Reading one face of an HNH endonuclease family protein, one substitution at a time

The surface this binder covers is a mixed one. Part of it is greasy, lined with leucine, alanine and valine; part is charged, with aspartates and arginines close together; and an exposed tryptophan and tyrosine sit between. The target is an HNH endonuclease family protein from Corynebacterium, and the binder is a minibinder of 94 residues. Every structure and every outcome below is computed, not measured at the bench.

Target sequence: MQVTNLGICTTRHLLLVQTFGGSSGGCASNNAGGASGERGGVDPYTHQDMDRQNVDIDHIVPLAAAWDLGAYAWPEAQRQEFANDTLRNLVVTDSAVNREKSDATLSEWLPPVDQCAYSARFVRVIGDYGLALAEADARAAREACDI
Starting binder sequence: KKKKKKKFVKISFLAVDDDDDDDDDDDVSKLEIKRAFATPVTEIVDLDEEDRKEIIAPADLDPDEYKFQLKSQKKRLKRYKKEAEEEEEEERRR

Backbone model:
């Protein structure tokens, strides 16, 4: 069976390969890609280089926030889709940045750079999944974009 | 005991008019935010509803992250209840 079709790549492993480069041809391997072909990853929240040893997978709209904003009413399959949506809601960021963000919404935390872009992506996920925003979050999004 | 009702905003990216992309002075992110809030709908949510009292973690959530998010979620719910009280007080002043 081919690894890409039947080998299970964890969401974390896939994102790390996408971020730092290298081959995805060993998703089941502990050291897929290794140092060969890897490059430095740039943190989307800070624009700083990341240390691969000190990164976490972050949900832009955090799981606990999504629950409070409407996901409590979702069937399990939809919750699973949201949790693993690498295209819309997942980034790799420095572990310290992830700890600072925690499960915060827009009114509770914004990254140090590109705050309008972050807010737009957050709001896009909210809309795509039929979630809601607190008024404070809507206000923070507008303020981040100077509206 | 009083119901704790909180106002939320529902958003949609379904534009009323396709011409809203003609504003070349704004970047894409700014335009998306403008669209999201062009026709907002207020949704009122009962914060004490039974289904909201438990946290259900997705199956692939790291146990340590689950514990951390549980703590943070309790803080957020407390904030929302405080905001709901403030919203009710504001309505009484009007």
């Amino acid at each position: 069976m081919q690894v890409t079709n039947l080998g299970i790549c964890t969401t974390r492993h896939l994102l790390l390969v996408q971020t730092f480069g290298g081959s995805s041809g060993g998703c089941a391997s502990n050291n897929a890609g290794g140092a060969s072909g890897e490059r430095g990853g740039v943190d989307p929240y800070t624009h700083q280089d990341m240390d691969r040893q000190n990164v976490d997978i972050d949900h832009i709209v955090p799981l606990a926030a999504a629950w409070d904003l409407g996901a409590y009413a979702w069937p399990e399959a939809q919750r699973q889709e949201f949790a693993n949506d690498t295209l819309r809601n997942l980034v790799v960021t420095d572990s310290a940045v992830n700890r600072e963000k925690s499960d915060a919404t827009l009114s509770e935390w914004l990254p140090p750079v590109d705050q309008c872009a972050y807010s737009a992506r957050f709001v896009r996920v909210i809309g795509d999944y039929g979630l809601a925003l607190a008024e404070a979050d809507a206000r923070a999004a507008r303020e981040a974009c100077d509206i | 005991k009083k119901k704790k009702k909180k106002k939320f905003v529902k958003i949609s990216f379904l534009a009323v008019d396709d011409d809203d992309d003609d504003d070349d002075d704004d970047d894409v992110s700014k335009l998306e935010i403008k669209r999201a809030f062009a026709t907002p709908v207020t949704e009122i949510v009962d914060l004490d509803e039974e289904d909201r009292k438990e946290i259900i973690a997705p199956a692939d959530l790291d146990p340590d992250e689950y514990k951390f998010q549980l703590k943070s979620q309790k803080k957020r719910l407390k904030r929302y209840k405080k905001e709901a009280e403030e919203e009710e007080e504001e309505e009484r002043r009007r």

In the starting model, the binder's first strand runs along the target's L133, with F8, I11 and F13 facing greasy neighbors. Its first helix sets E32 against the target's R124. Its second helix lies near W67 and Y72, and its third points R76 at D68, D103 and E108. Each trial changes the reference, meaning the best design so far, and a substitution is carried forward only if the prediction improves.

1. Can the K to I variant at position 34 out-bind the reference? Result: No, it is predicted to fall far short, and the reference stays. K34, on the binder's first helix, rests against the target's I147. With isoleucine there, the model no longer settles on a dependable placement for the binder. A greasy side chain beside I147 sounds reasonable, so the contacts do not explain the loss.

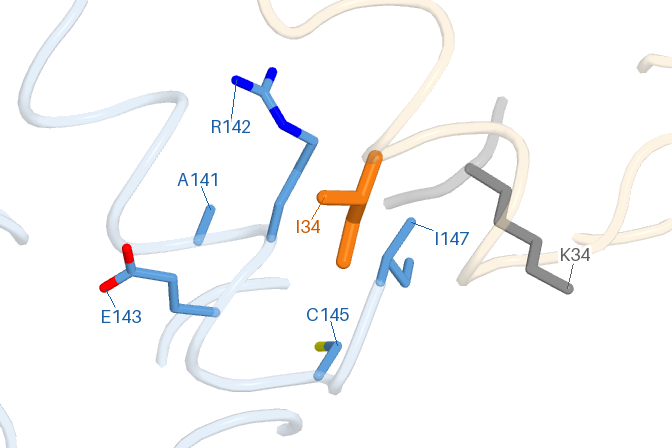
K to I at position 34, with the old side chain gray, the new one orange and target residues including R142, C145 and I147 blue. Throughout, dashed lines are the polar contacts of just the one model drawn; the text counts only contacts that most of the models share.

2. Would ordering V to L at position 9 together with E to L at position 43 give me a better binder than I have now? Result: Yes, a better binder by prediction, and both substitutions join the reference. L9, on the first strand, keeps its backbone hydrogen bond with the target's L133 but gives up V9's packing against E135. On the second strand, E43 had little contact with A132, while L43 packs against it. Greasy leucine probably suits alanine better than charged glutamate does, though the pair was not tested apart.

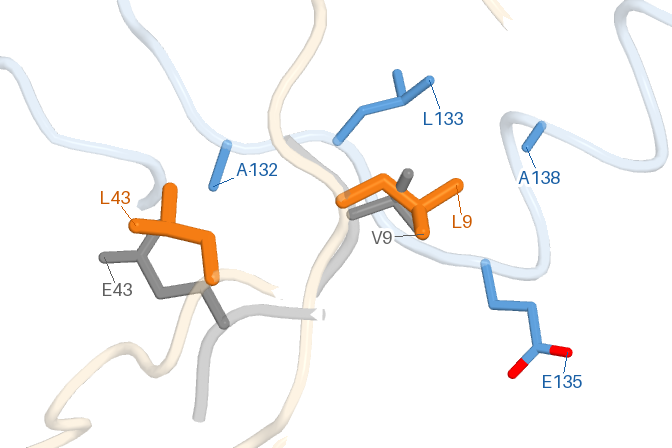
V to L at position 9 and E to L at position 43, near target residues A132, L133 and E135.

3. Briefly: L to T at position 61 with Q to W at position 69, and binding? Result: Impairs it severely, the model predicts, so neither is kept. In the reference, L61 sits in a loop against the target's T11 and I57. Q69, on the third helix, uses its side chain to hydrogen-bond the backbone of A64 and also touches S102 and D103. The variant has no reliable placement. Tryptophan is much bulkier than glutamine and may not fit, but the trial cannot separate the two changes.

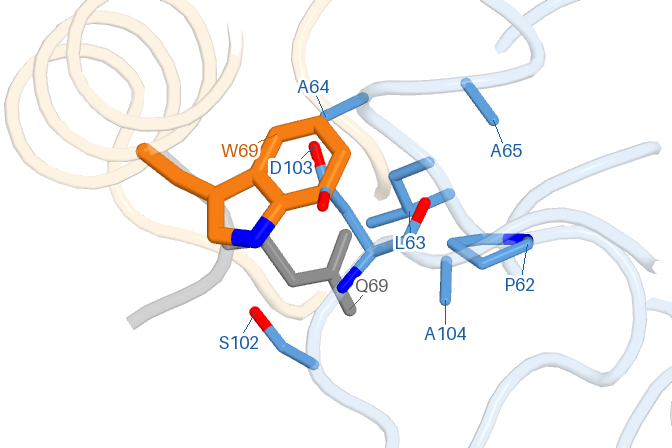
Q to W at position 69, with target residues A64, S102 and D103.

4. Can the D to M variant at position 51 out-bind the reference? Result: No, it is predicted to fall short, and the reference stands. D51, on the second helix, packs on the target's Y72. M51 still does, and adds a backbone hydrogen bond to W67. Elsewhere, R52 loses Y72, L61 loses T11, and E65 loses its salt bridge with R12. Those losses may outweigh the local gain, but the contacts do not settle it.

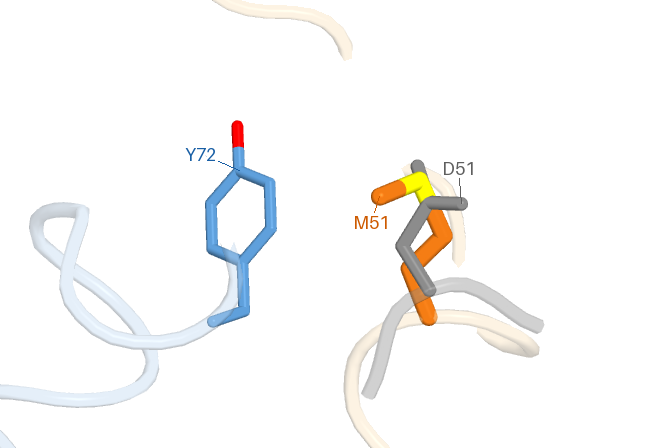
D to M at position 51, beside target residue Y72.

5. Would ordering E to V at position 65 give me a better binder than I have now? Result: No, a far worse binder by prediction, and E65 stays. This third-helix residue forms a salt bridge with the target's R12 and packs on D56 and I57, even though D56 shares its negative charge. With valine, the binder's placement becomes unreliable. A likely reason is that valine has no polar group to offer in such charged surroundings.

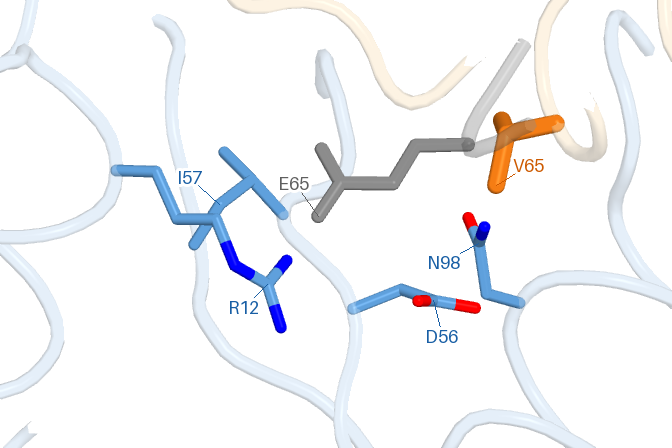
E to V at position 65, with target residues R12, D56 and I57.

6. Briefly: P to F at position 58, and binding? Result: Improves it greatly, by prediction, and F58 enters the reference. P58, on the second helix, packs only on the target's L63. F58 leaves L63 and packs on E76, R79 and Q80 instead, with a backbone hydrogen bond to N84. Nearby, L43 gains L69 and I44 gains a backbone hydrogen bond to Y72, while I11 loses V123 and F37 loses L133 and A138. The larger aromatic ring probably covers more of the target than proline can.

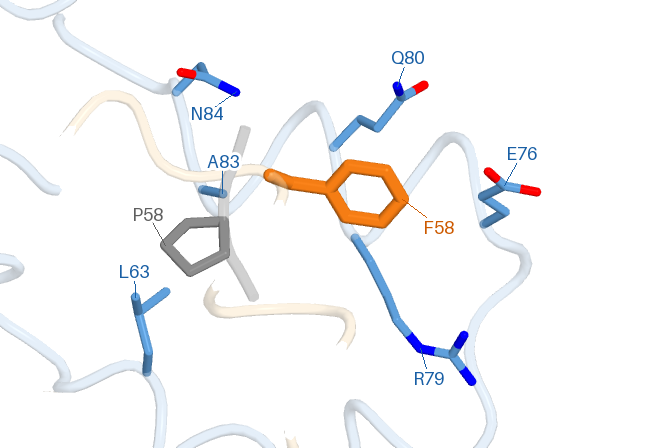
P to F at position 58, with target residues L63, E76, R79, Q80 and N84.

7. Can the F to R variant at position 68 out-bind the reference? Result: No, it is predicted to fall far short, and F68 remains. On the third helix, F68 packs on the target's R99 and S102. With arginine there, the model finds no trustworthy placement. The inference is simple: a positive side chain is set against the positive R99.

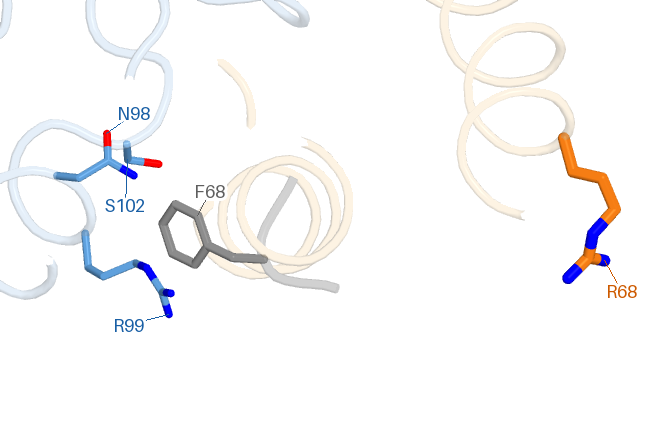
F to R at position 68, with target residues N98, R99 and S102.

8. Would ordering I to F at position 55 together with F to R at position 68 give me a better binder than I have now? Result: No, a worse binder by prediction, and neither is carried forward. On the second helix, I55 packs on the target's L63, W67, R79 and F82; F55 keeps all four and adds A66 and A71. R68 still packs on R99, but now like charge faces like. E65 also loses its contacts with R12, D56 and the backbone of I57. Since F to R alone also does badly, that charge clash is the likelier culprit.

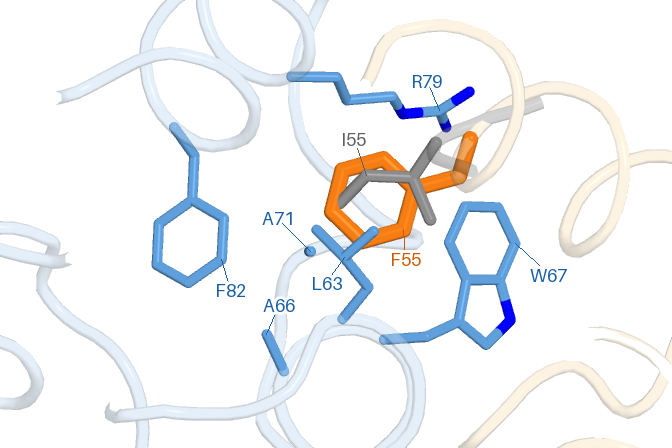
I to F at position 55, with target residues L63, W67, A71, R79 and F82.

9. Briefly: E to Q at position 65, and binding? Result: No real effect is predicted, so the reference is unchanged. Q65 loses the salt bridge with the target's R12, but keeps its packing on D56 and its side-chain hydrogen bond to the backbone of I57. It also removes a negative charge from beside D56. That may offset the lost salt bridge, and glutamine, unlike valine, is still polar.

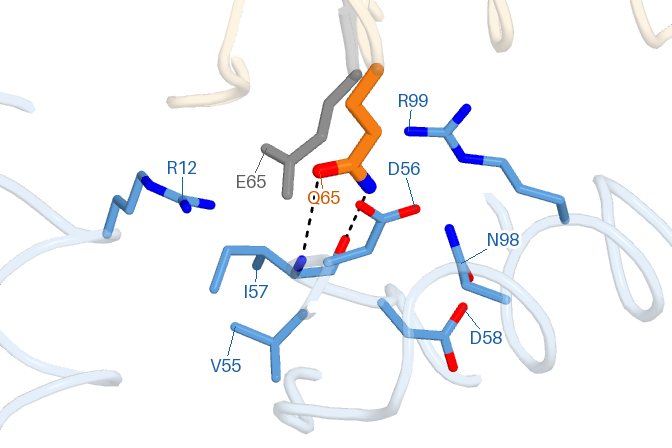
E to Q at position 65, with target residues R12, D56 and I57.

10. Can the variant with R to Y at position 52 and S to I at position 72 out-bind the reference? Result: No, it is predicted to fall short, and both positions stay as they were. R52 packs on the target's W67 and forms a salt bridge with D68; Y52 packs on A64 and W67 without the salt bridge. On the third helix, S72 hydrogen-bonds D103, while I72 only packs on S102 and D103. Y80 gains a hydrogen bond to D68, but R76 loses one to the backbone of D103. Giving up polar partners for two aspartates probably costs binding, though the shares are unknown.

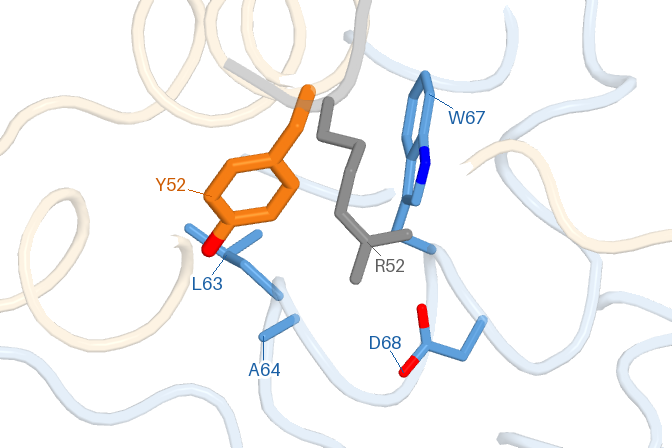
R to Y at position 52, with target residues A64, W67 and D68.

11. Would ordering I to N at position 44 give me a better binder than I have now? Result: No, a far worse binder by prediction, and I44 stays. I44, on the second strand, reaches the target through a backbone hydrogen bond to Y72. N44 has almost no contact with Y72, and the whole binder shifts; F8 loses L133 and I55 loses F82. The contacts show what is lost, but not why this one change moves the binder.

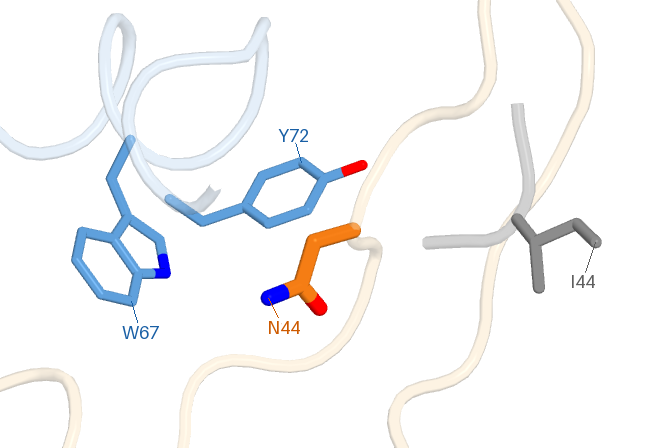
I to N at position 44, with target residues W67 and Y72 and the old binder laid onto the new pose.

12. Briefly: F to E at position 13 with E to Y at position 54, and binding? Result: Impairs it, the model predicts, so neither is adopted. F13, on the first strand, packs on the target's V123 and R124, whereas E13 holds no lasting contact. E54, on the second helix, forms a salt bridge with R79; Y54 packs on W67 instead. Losing a greasy contact and a charge pair together plausibly explains the drop, but not which matters more.

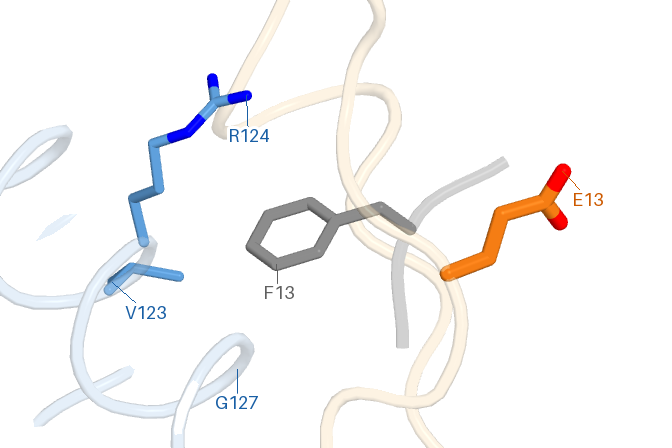
F to E at position 13, with target residues V123, R124 and G127.

13. Can the F to Y variant at position 58 out-bind the reference? Result: No, it is predicted to tie, so F58 stays. Y58 keeps the packing on the target's E76, R79 and Q80 and the backbone hydrogen bond to N84, and its side chain adds a hydrogen bond to E76. The aromatic ring common to both probably does most of the work here.

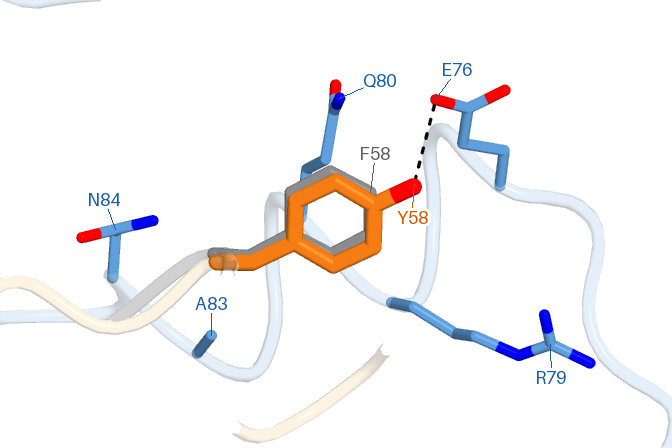
F to Y at position 58, with target residues E76, R79, Q80 and N84.

14. Would ordering L to F at position 61 together with Y to L at position 80 give me a better binder than I have now? Result: No, a worse binder by prediction, and the reference holds. L61 packs on the target's I57; F61 reaches T11, R12, I57, H59 and L90. Y80, on the third helix, has only a slight contact with D68, and L80 has none that lasts. K30 also loses C145, and I55 loses R79. With more contacts at position 61 and a poorer prediction, the contacts do not explain the result.

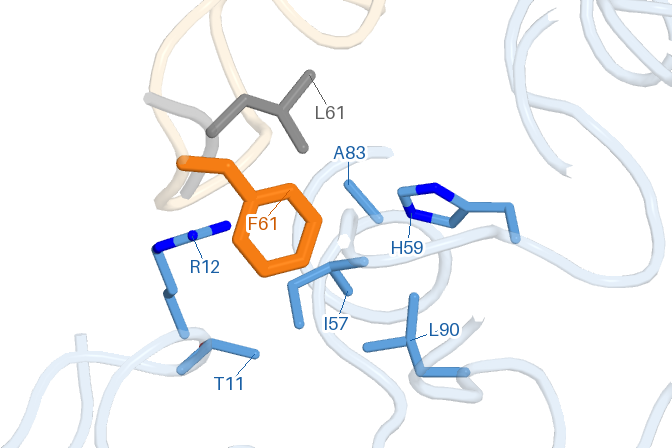
L to F at position 61, with target residues T11, R12, I57, H59 and L90.

15. Briefly: I to F at position 55, and binding? Result: No real effect is predicted, and I55 stays. F55 keeps the target's L63, W67, R79 and F82 and adds A71. Both side chains are greasy, which probably explains why this pocket accepts either.

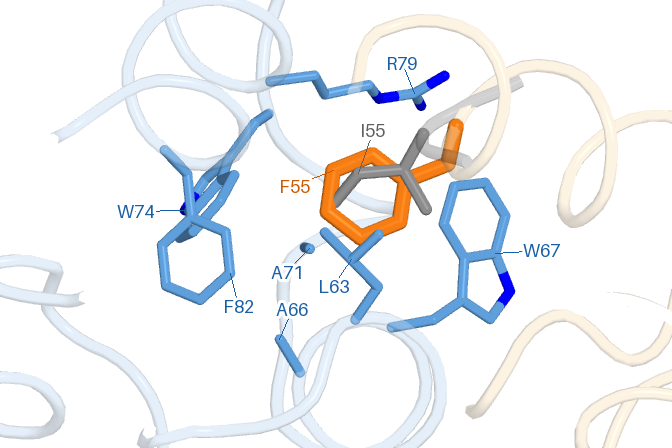
I to F at position 55, with target residues L63, W67, A71, R79 and F82.

The best design overall is the start plus V to L at position 9, E to L at position 43 and P to F at position 58. It is predicted to bind far better than the start, with a confidently modelled interface.

Final binder sequence: KKKKKKKFLKISFLAVDDDDDDDDDDDVSKLEIKRAFATPVTLIVDLDEEDRKEIIAFADLDPDEYKFQLKSQKKRLKRYKKEAEEEEEEERRR

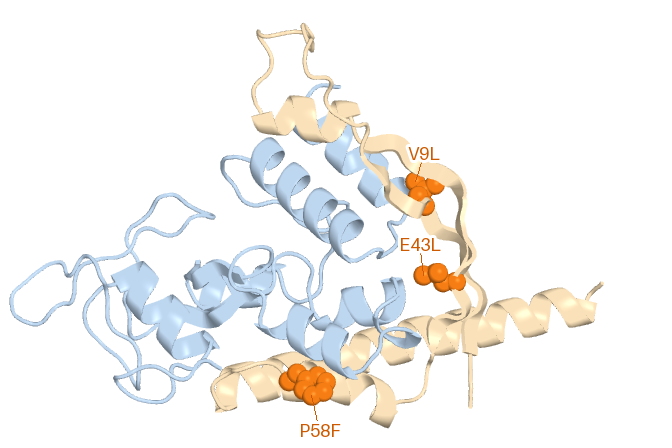
The whole final complex, target pale blue and binder pale orange, with the side chains that differ from the start as orange spheres.

What does this target want from a binder? The predictions favor a large aromatic at position 58, against E76, R79 and Q80: phenylalanine and tyrosine do equally well, and both beat proline. Position 55 wants a greasy side chain near W67 and F82, either isoleucine or phenylalanine. Position 68 should stay phenylalanine, and arginine beside R99 is best avoided. Position 65 needs a polar side chain near R12 and D56, so glutamate or glutamine, not valine.

Some advice is firm on what to avoid but thin on why: keep lysine at 34 rather than isoleucine, aspartate at 51 rather than methionine, and isoleucine at 44 rather than asparagine.

Other lessons come from paired changes and carry more doubt. Leucines at 9 and 43 help as a pair, near L133 and A132. Arginine at 52 and serine at 72, facing D68 and D103, look worth keeping, as do phenylalanine at 13 and glutamate at 54. Leucine at 61 and glutamine at 69 also look safer left alone. F8, E32, I33 and R76 make prominent contacts in the final model, but no trial changes them, so their importance remains an expectation.